A binder at this site had to cover strands and loops where charged, polar and nonpolar side chains lay close together. Covering a polar group strips away its water, so the chemical problem was to repay that cost while still fitting the surface. The target was a DUF2262 domain-containing protein from Dialister, possibly just one domain of it, and the binder was a 92-residue helical minibinder.

Target sequence: MRFDENLRQFVYEYEGIVFAWDEEPEKDFSDTVKKLAANYYERLDDIVRHIAPDLKEMYGVTDPGEIKRKLGKPVIDLTMGEINYLEHTFDYEHIFTLEYLDDEFKQLSHFSVDG

Starting binder sequence: SISLLRLVAYNLVRAIKKIVQRAAAEGADLNYPGEIRRQVARARGRIVRELVNLNVDDPGERDAKFRELYGIMEGVAARAFERLLRQARAAQ

The predicted pose of the binder on its target:
Amino acid sequence: MRFDENLRQFVYEYEGIVFAWDEEPEKDFSDTVKKLAANYYERLDDIVRHIAPDLKEMYGVTDPGEIKRKLGKPVIDLTMGEINYLEHTFDYEHIFTLEYLDDEFKQLSHFSVDG
Amino acid sequence: SISLLRLVAYNLVRAIKKIVQRAAAEGADLNYPGEIRRQVARARGRIVRELVNLNVDDPGERDAKFRELYGIMEGVAARAFERLLRQARAAQ
Repeated sequence: MRFDENLRQFVYEYEGIVFAWDEEPEKDFSDTVKKLAANYYERLDDIVRHIAPDLKEMYGVTDPGEIKRKLGKPVIDLTMGEINYLEHTFDYEHIFTLEYLDDEFKQLSHFSVDG
Repeated sequence: SISLLRLVAYNLVRAIKKIVQRAAAEGADLNYPGEIRRQVARARGRIVRELVNLNVDDPGERDAKFRELYGIMEGVAARAFERLLRQARAAQ
């Protein structure tokens, strides 16, 4: 666990996912991280399906495999309940943000492209 | 690694979201996602003059420039907050 000066958040990386908090998390945060990581990868196909219409509109990309490859390392913000893609390869100036409503990522909400 | 432009966008979006959440708690009837997009785009335009032709390969120089731009982001966020509060009060 460390404070990241660029994200201005506490961060912990696990299995290719950066987990982020505005405040230092509870001491047992590792159990939460393990469950979220497993849930993220289990639901990734559904996440891709959820955001695909916006990515088609903005970038003309429709293939789920291409989208999955281009999303890059996610930053899961547990304070805001968001999955952020700050290293995607669709372009080089925008960030992606996906709101989620549950820790199993079964209820996804707004997807935005900002920058 | 995350580009400087994306770090600016990430920090600015987070700052504005907190402000929008506070404005909504005061009864603002705002187009929340659209307002964030507009404010991020406006802030980026103001910051781009500071970033034009910038080639920052040195991590120390990159971090120093980021800290400078963070001050600009705080000003943009403050102005966004005032605007959202004004809109909220006008809608009541």

Structures and outcomes alike were computed, with a predicted interface score settling each comparison in place of an assay. Every mutation was made in the binder, on the best design so far, called the parent sequence.

Trial 1 combined R6W and N11V on helix 1 and ranked higher than the start. Binder R6 had formed a salt bridge with target D91 and hydrogen bonds to the surrounding loop, whereas W6 lay against target L86, E87 and I95. V11 gave up a hydrogen bond to the backbone of target N6. The pose shifted, and binder K17 gained a salt bridge with target E99. Neither mutation could be credited alone, and both were carried forward.

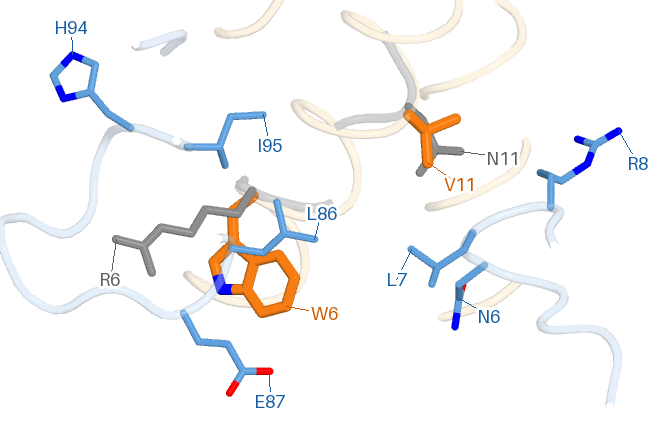
R6W and N11V near target N6, L7, L86, E87 and I95, with old side chains gray, new ones orange and target residues blue. Only one of the repeated predictions is pictured each time, with dashes for its possible hydrogen bonds; a bond that most other predictions lack is treated as absent in the text.

Trial 2 made R14H on helix 1 and R83Q on helix 3, and came out far behind in the prediction. Binder R14 had formed salt bridges with target D22 and D77, and binder R83 with target D114. The variant had no reliable placement, plausibly because neither a mostly neutral histidine nor a glutamine could replace those charges.

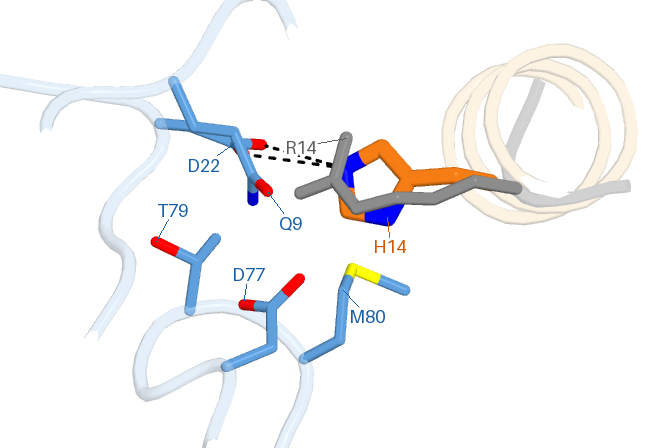
R14H beside target Q9, D22 and D77.

With I2V and R14E, trial 3 ranked far lower. Binder I2, in the opening loop, had no stable contact in the parent sequence. The likelier cause was therefore the glutamate, whose charge would repel target D22 and D77, though the pose was too uncertain to show this.

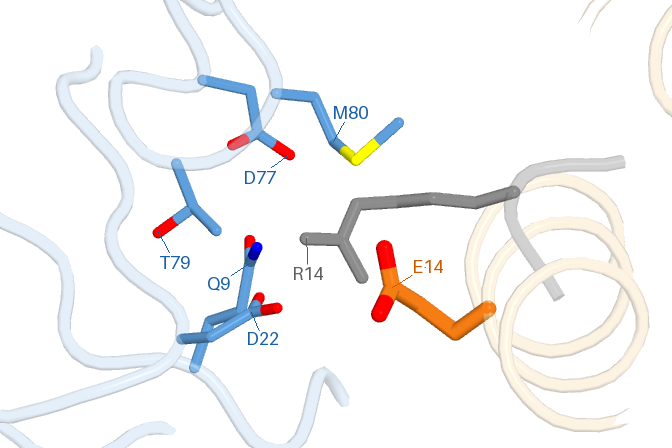
R14E with target Q9, D22, D77 and M80.

Trial 4, V13R on helix 1, was far inferior by the score. The valine had rested against target D114. An arginine might have paired with that acid, yet no dependable pose emerged, suggesting that the position lacked room for a long side chain.

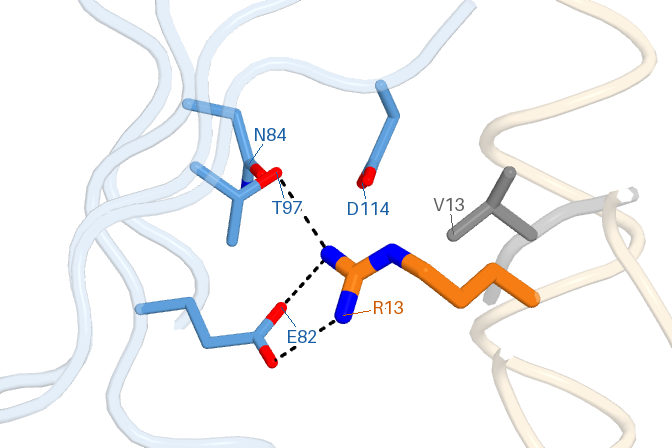
V13R among target E82, N84, T97 and D114.

In trial 5, Q87R on helix 3 made the modelled interface deteriorate sharply. Like the glutamine, the arginine touched target H110, and it added a salt bridge with target E99, while binder R83 lost its hydrogen bond to target S112. These contacts did not explain so large a drop.

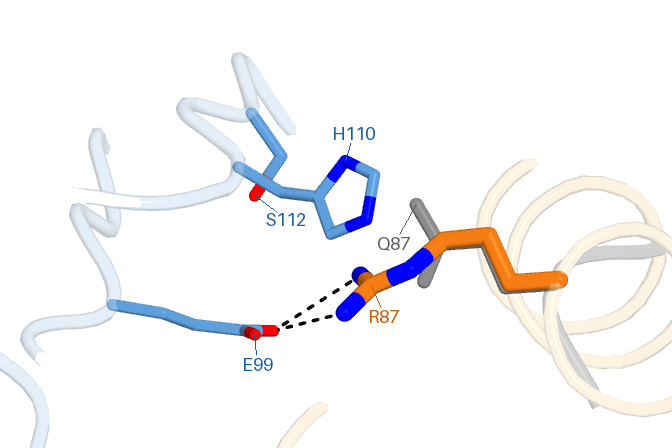
Q87R near target E99, H110 and S112.

Trial 6 paired R14D with K17N on helix 1 and fell far behind the parent sequence. Binder K17 had lain against target M80 and formed salt bridges with target E82 and E99, one helical turn from binder R14. The model could not place the variant with confidence, probably because an acid and a neutral amide were poor partners for this acidic patch.

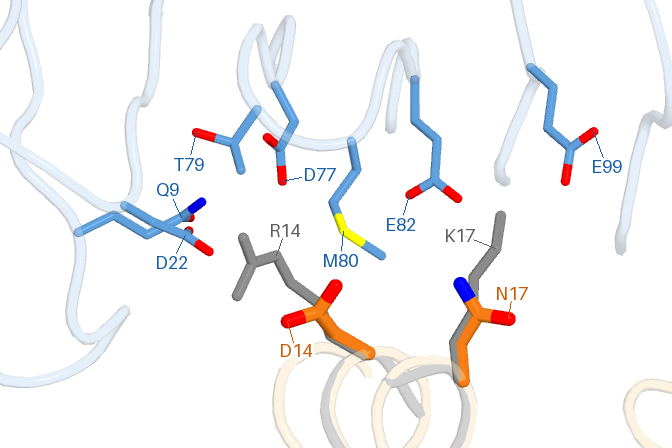
R14D and K17N, laid onto the parent sequence's pose, with target D22, D77, E82 and E99.

R14E and K17T, in trial 7, also ranked far lower. Glutamate reached farther than aspartate but carried the same charge, and threonine had neither the length nor the charge of lysine. The pose was again unresolved, consistent with a need for positive side chains here.

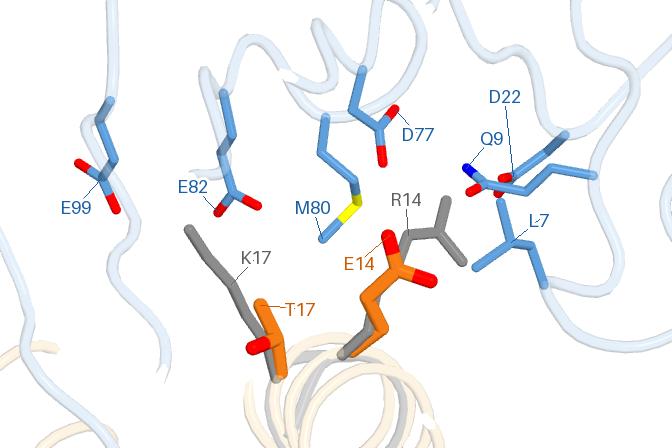
R14E and K17T, superimposed on the parent sequence's pose, near target D22, D77, M80 and E82.

Trial 8 introduced R14N and Q87L and was far inferior by the score. No trustworthy pose was found. Simply removing the charge opposite target D22 and D77 may have been enough, although the leucine, replacing a glutamine that touched target H110, could have contributed.

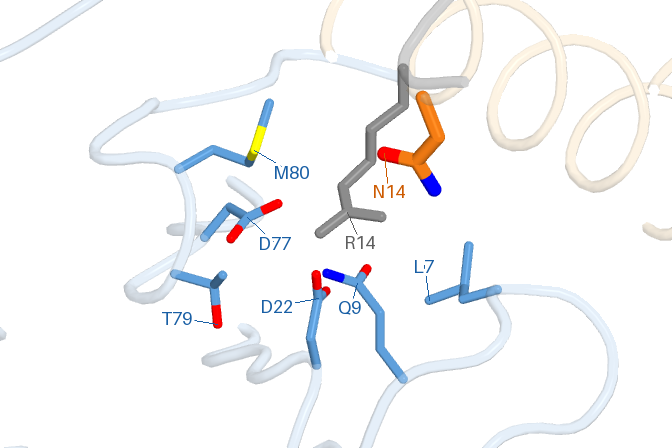
R14N, placed on the parent sequence's pose, beside target Q9, D22 and D77.

The mutation in trial 9 was V76F on helix 3, and it came out far behind. Valine had touched target G115, while phenylalanine reached target D114 as well, and binder W6 exchanged contact with target E87 for H94. The larger ring may have disturbed how the helices sat, but the contacts gave no clear cause.

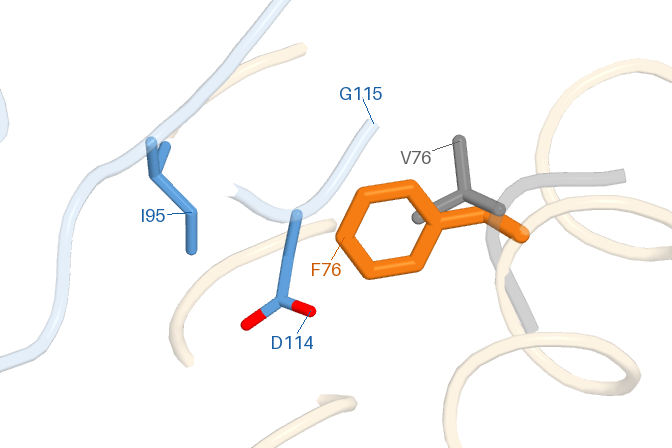
V76F with target I95, D114 and G115.

Trial 10 tested R83L, and the modelled interface deteriorated greatly. The arginine had supplied a hydrogen bond to target S112 and a salt bridge with target D114, whereas leucine only grazed these residues and target H110. With no other mutation present, losing those polar interactions was the likely cause.

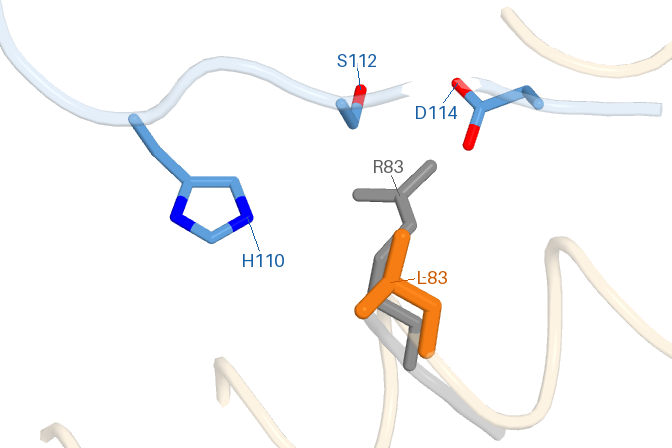
R83L opposite target H110, S112 and D114.

Trial 11 brought L7H and R14K to helix 1 and came out ahead in the prediction. Binder H7 touched target N6 and L7, as the leucine had. K14 kept the salt bridge with target D77, exchanged target D22 for E82, and hydrogen-bonded to target N84. Binder Y10 now lay against target Q9, and binder V11 against target L7 and R8. A smaller positive side chain may have let the helix settle more closely, though its effect was not isolated. Both mutations entered the parent sequence.

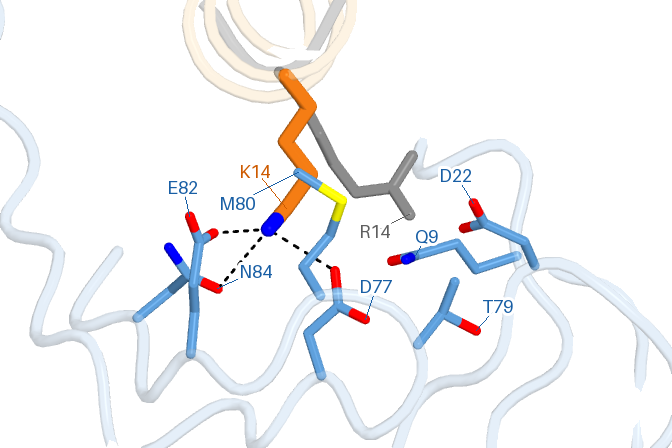
R14K among target Q9, D22, D77, E82 and N84.

R83I, in trial 12, ranked far lower than this new parent sequence. Isoleucine made no lasting contact where arginine had engaged target S112 and D114. Binder R79 also lost its hydrogen bond to the backbone of target G115, and binder Q87 left target H110, suggesting that R83 helped hold this stretch of helix 3 against the target.

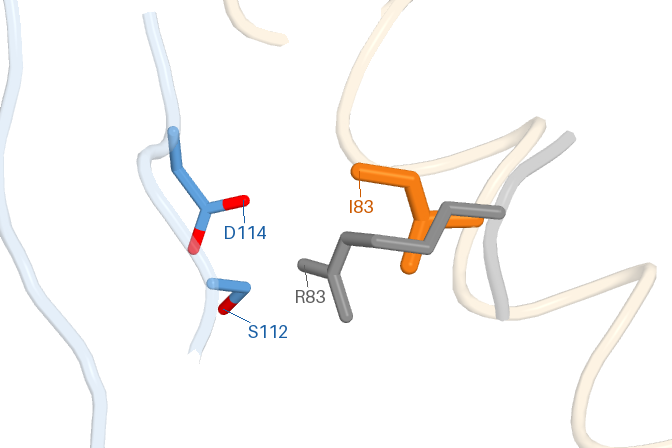
R83I beside target S112 and D114.

Trial 13 tried R83H, which proved far inferior by the score. Histidine touched target H110 and hydrogen-bonded to it, but replaced neither interaction with target S112 and D114. Polarity alone seemed insufficient without the reach and charge of arginine.

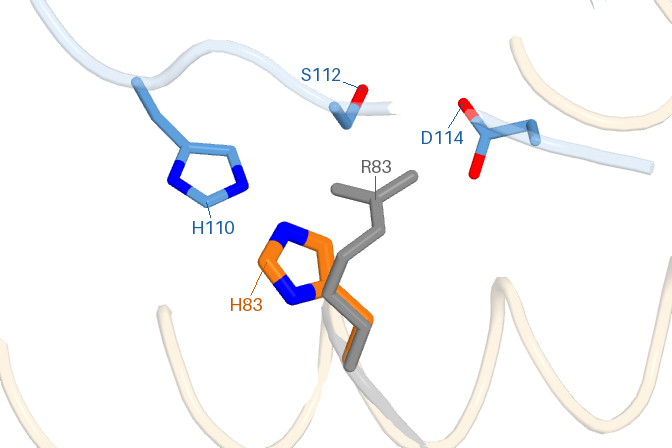
R83H near target H110, S112 and D114.

With K14R and R83L in trial 14, the modelled interface deteriorated steeply. Binder R14 recovered its earlier contacts with target Q9, D22 and D77, L83 merely brushed target S112, and binder K17 lost its salt bridge with target E99. Since R83L had been very costly alone, this result said little about arginine versus lysine at position 14.

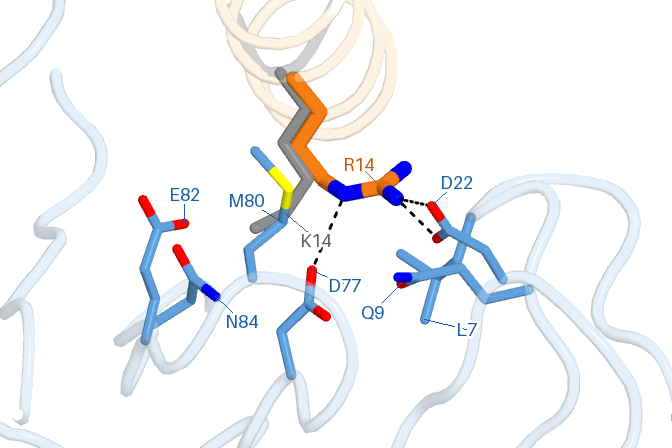
K14R with target Q9, D22, D77 and E82.

Trial 15 made W6R, restoring the starting residue, and ranked far higher. Tryptophan had by then been resting on target Y92 and I95. Arginine kept those contacts and added a salt bridge with target D91, a hydrogen bond to the target H88 side chain, and hydrogen bonds to the backbone of target L86, H88, D91 and H94. Nearby, binder S1, L5 and A9 gained contacts with target E87, E93 and I95, respectively. Arginine's guanidinium group, able to donate hydrogen bonds in several directions, probably satisfied this loop as an indole ring could not. The mutation was kept, and it suggested that trial 1 had come out ahead despite R6W, although the surrounding sequence had since changed.

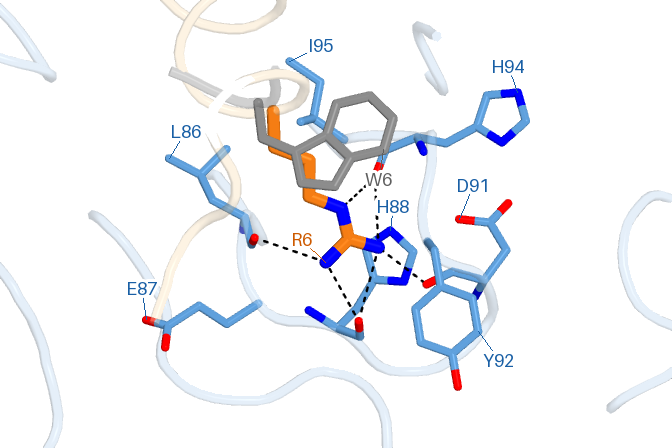
W6R among target L86, H88, D91, Y92, H94 and I95.

Trial 16, N55S on helix 2, finished about level with the parent sequence and was not kept. The shorter serine lost the hydrogen bond to target N6, and binder L54 lost its contact with the same residue. Those interactions apparently contributed little.

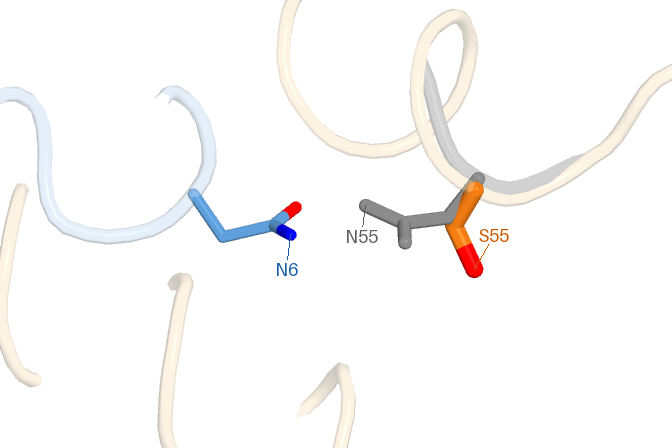
N55S next to target N6.

E50Q on helix 2 left the ranking essentially unchanged in trial 17. Glutamate had formed a salt bridge with target R8, which glutamine scarcely reached. The attraction may have only just repaid the cost of removing water from the two charges. The parent sequence retained E50.

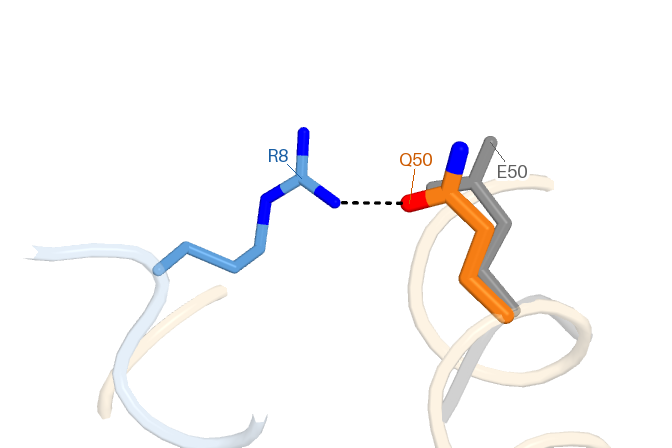
E50Q beside target R8.

Trial 18 combined K18R on helix 1 with E50K and roughly tied with the parent sequence. Binder R18 preserved the lysine's salt bridge with target D22 and its contact with target M80. K50 lay against target R8 despite their like charges, again suggesting that charge mattered little there. Neither mutation was carried forward.

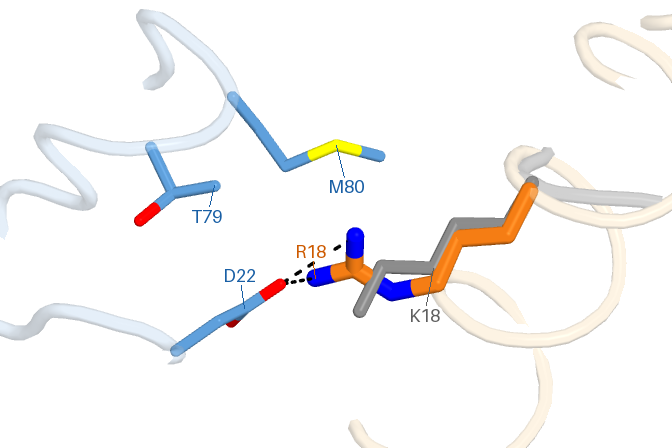
K18R near target D22, T79 and M80.

In trial 19, A9S and K14E on helix 1 came out far behind. Serine still touched target I95, as alanine had. Binder K14 had paired with target D77 and rested on target M80, whereas E14 put a negative charge near target D77 and E82. Binder S1 also lost its backbone hydrogen bond to target E87. Repulsion was the likeliest explanation, although A9S was not tested separately.

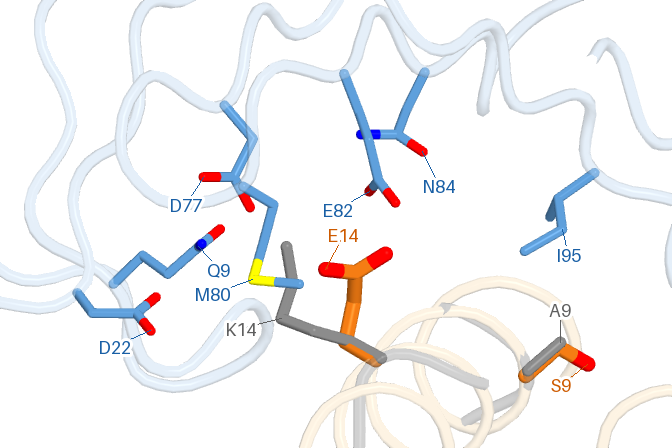
K14E and A9S with target D77, M80, E82 and I95.

The best design overall came from trial 15. It differed from the start by L7H, N11V and R14K, ranked far higher, and had a confidently predicted interface.

Final binder sequence: SISLLRHVAYVLVKAIKKIVQRAAAEGADLNYPGEIRRQVARARGRIVRELVNLNVDDPGERDAKFRELYGIMEGVAARAFERLLRQARAAQ

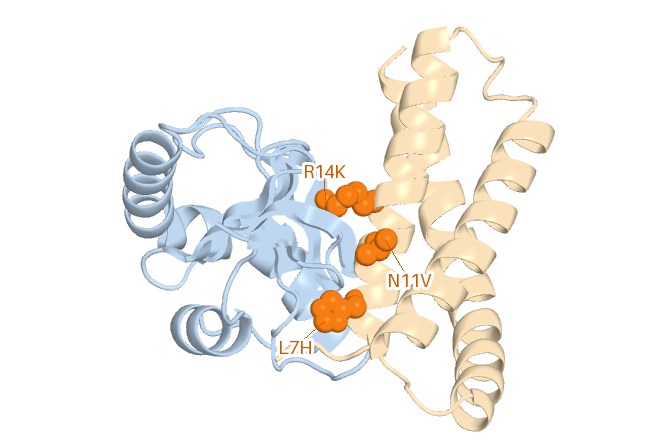
The whole final complex, with the target pale blue, the binder pale orange and the side chains changed by L7H, N11V and R14K as orange spheres.

The predictions favored a binder that met the target's acids with well-placed positive side chains. The clearest cases were arginine at binder position 6, for target D91 and the surrounding loop backbone, and arginine at binder position 83, for target D114 and S112. Binder position 14 appeared to need a positive charge facing target D77, with lysine in the best design, although every mutation there came with another. Binder K17 and K18 extended this pattern to target E82, E99 and D22, but neither was tested alone.

Between these charges, the predictions favored compact valines at binder positions 13 and 76 over the larger residues tried. Binder H7, Y10 and V11 covered the target stretch from N6 to Q9, with their separate contributions unresolved, while binder positions 50 and 55 tolerated change. The choices to avoid were tryptophan at position 6, acidic or neutral residues at 14, and leucine, isoleucine or histidine at 83. Extra positive charge was no general remedy, since arginine at binder position 13 or 87 ranked far lower, at 87 even with a new salt bridge.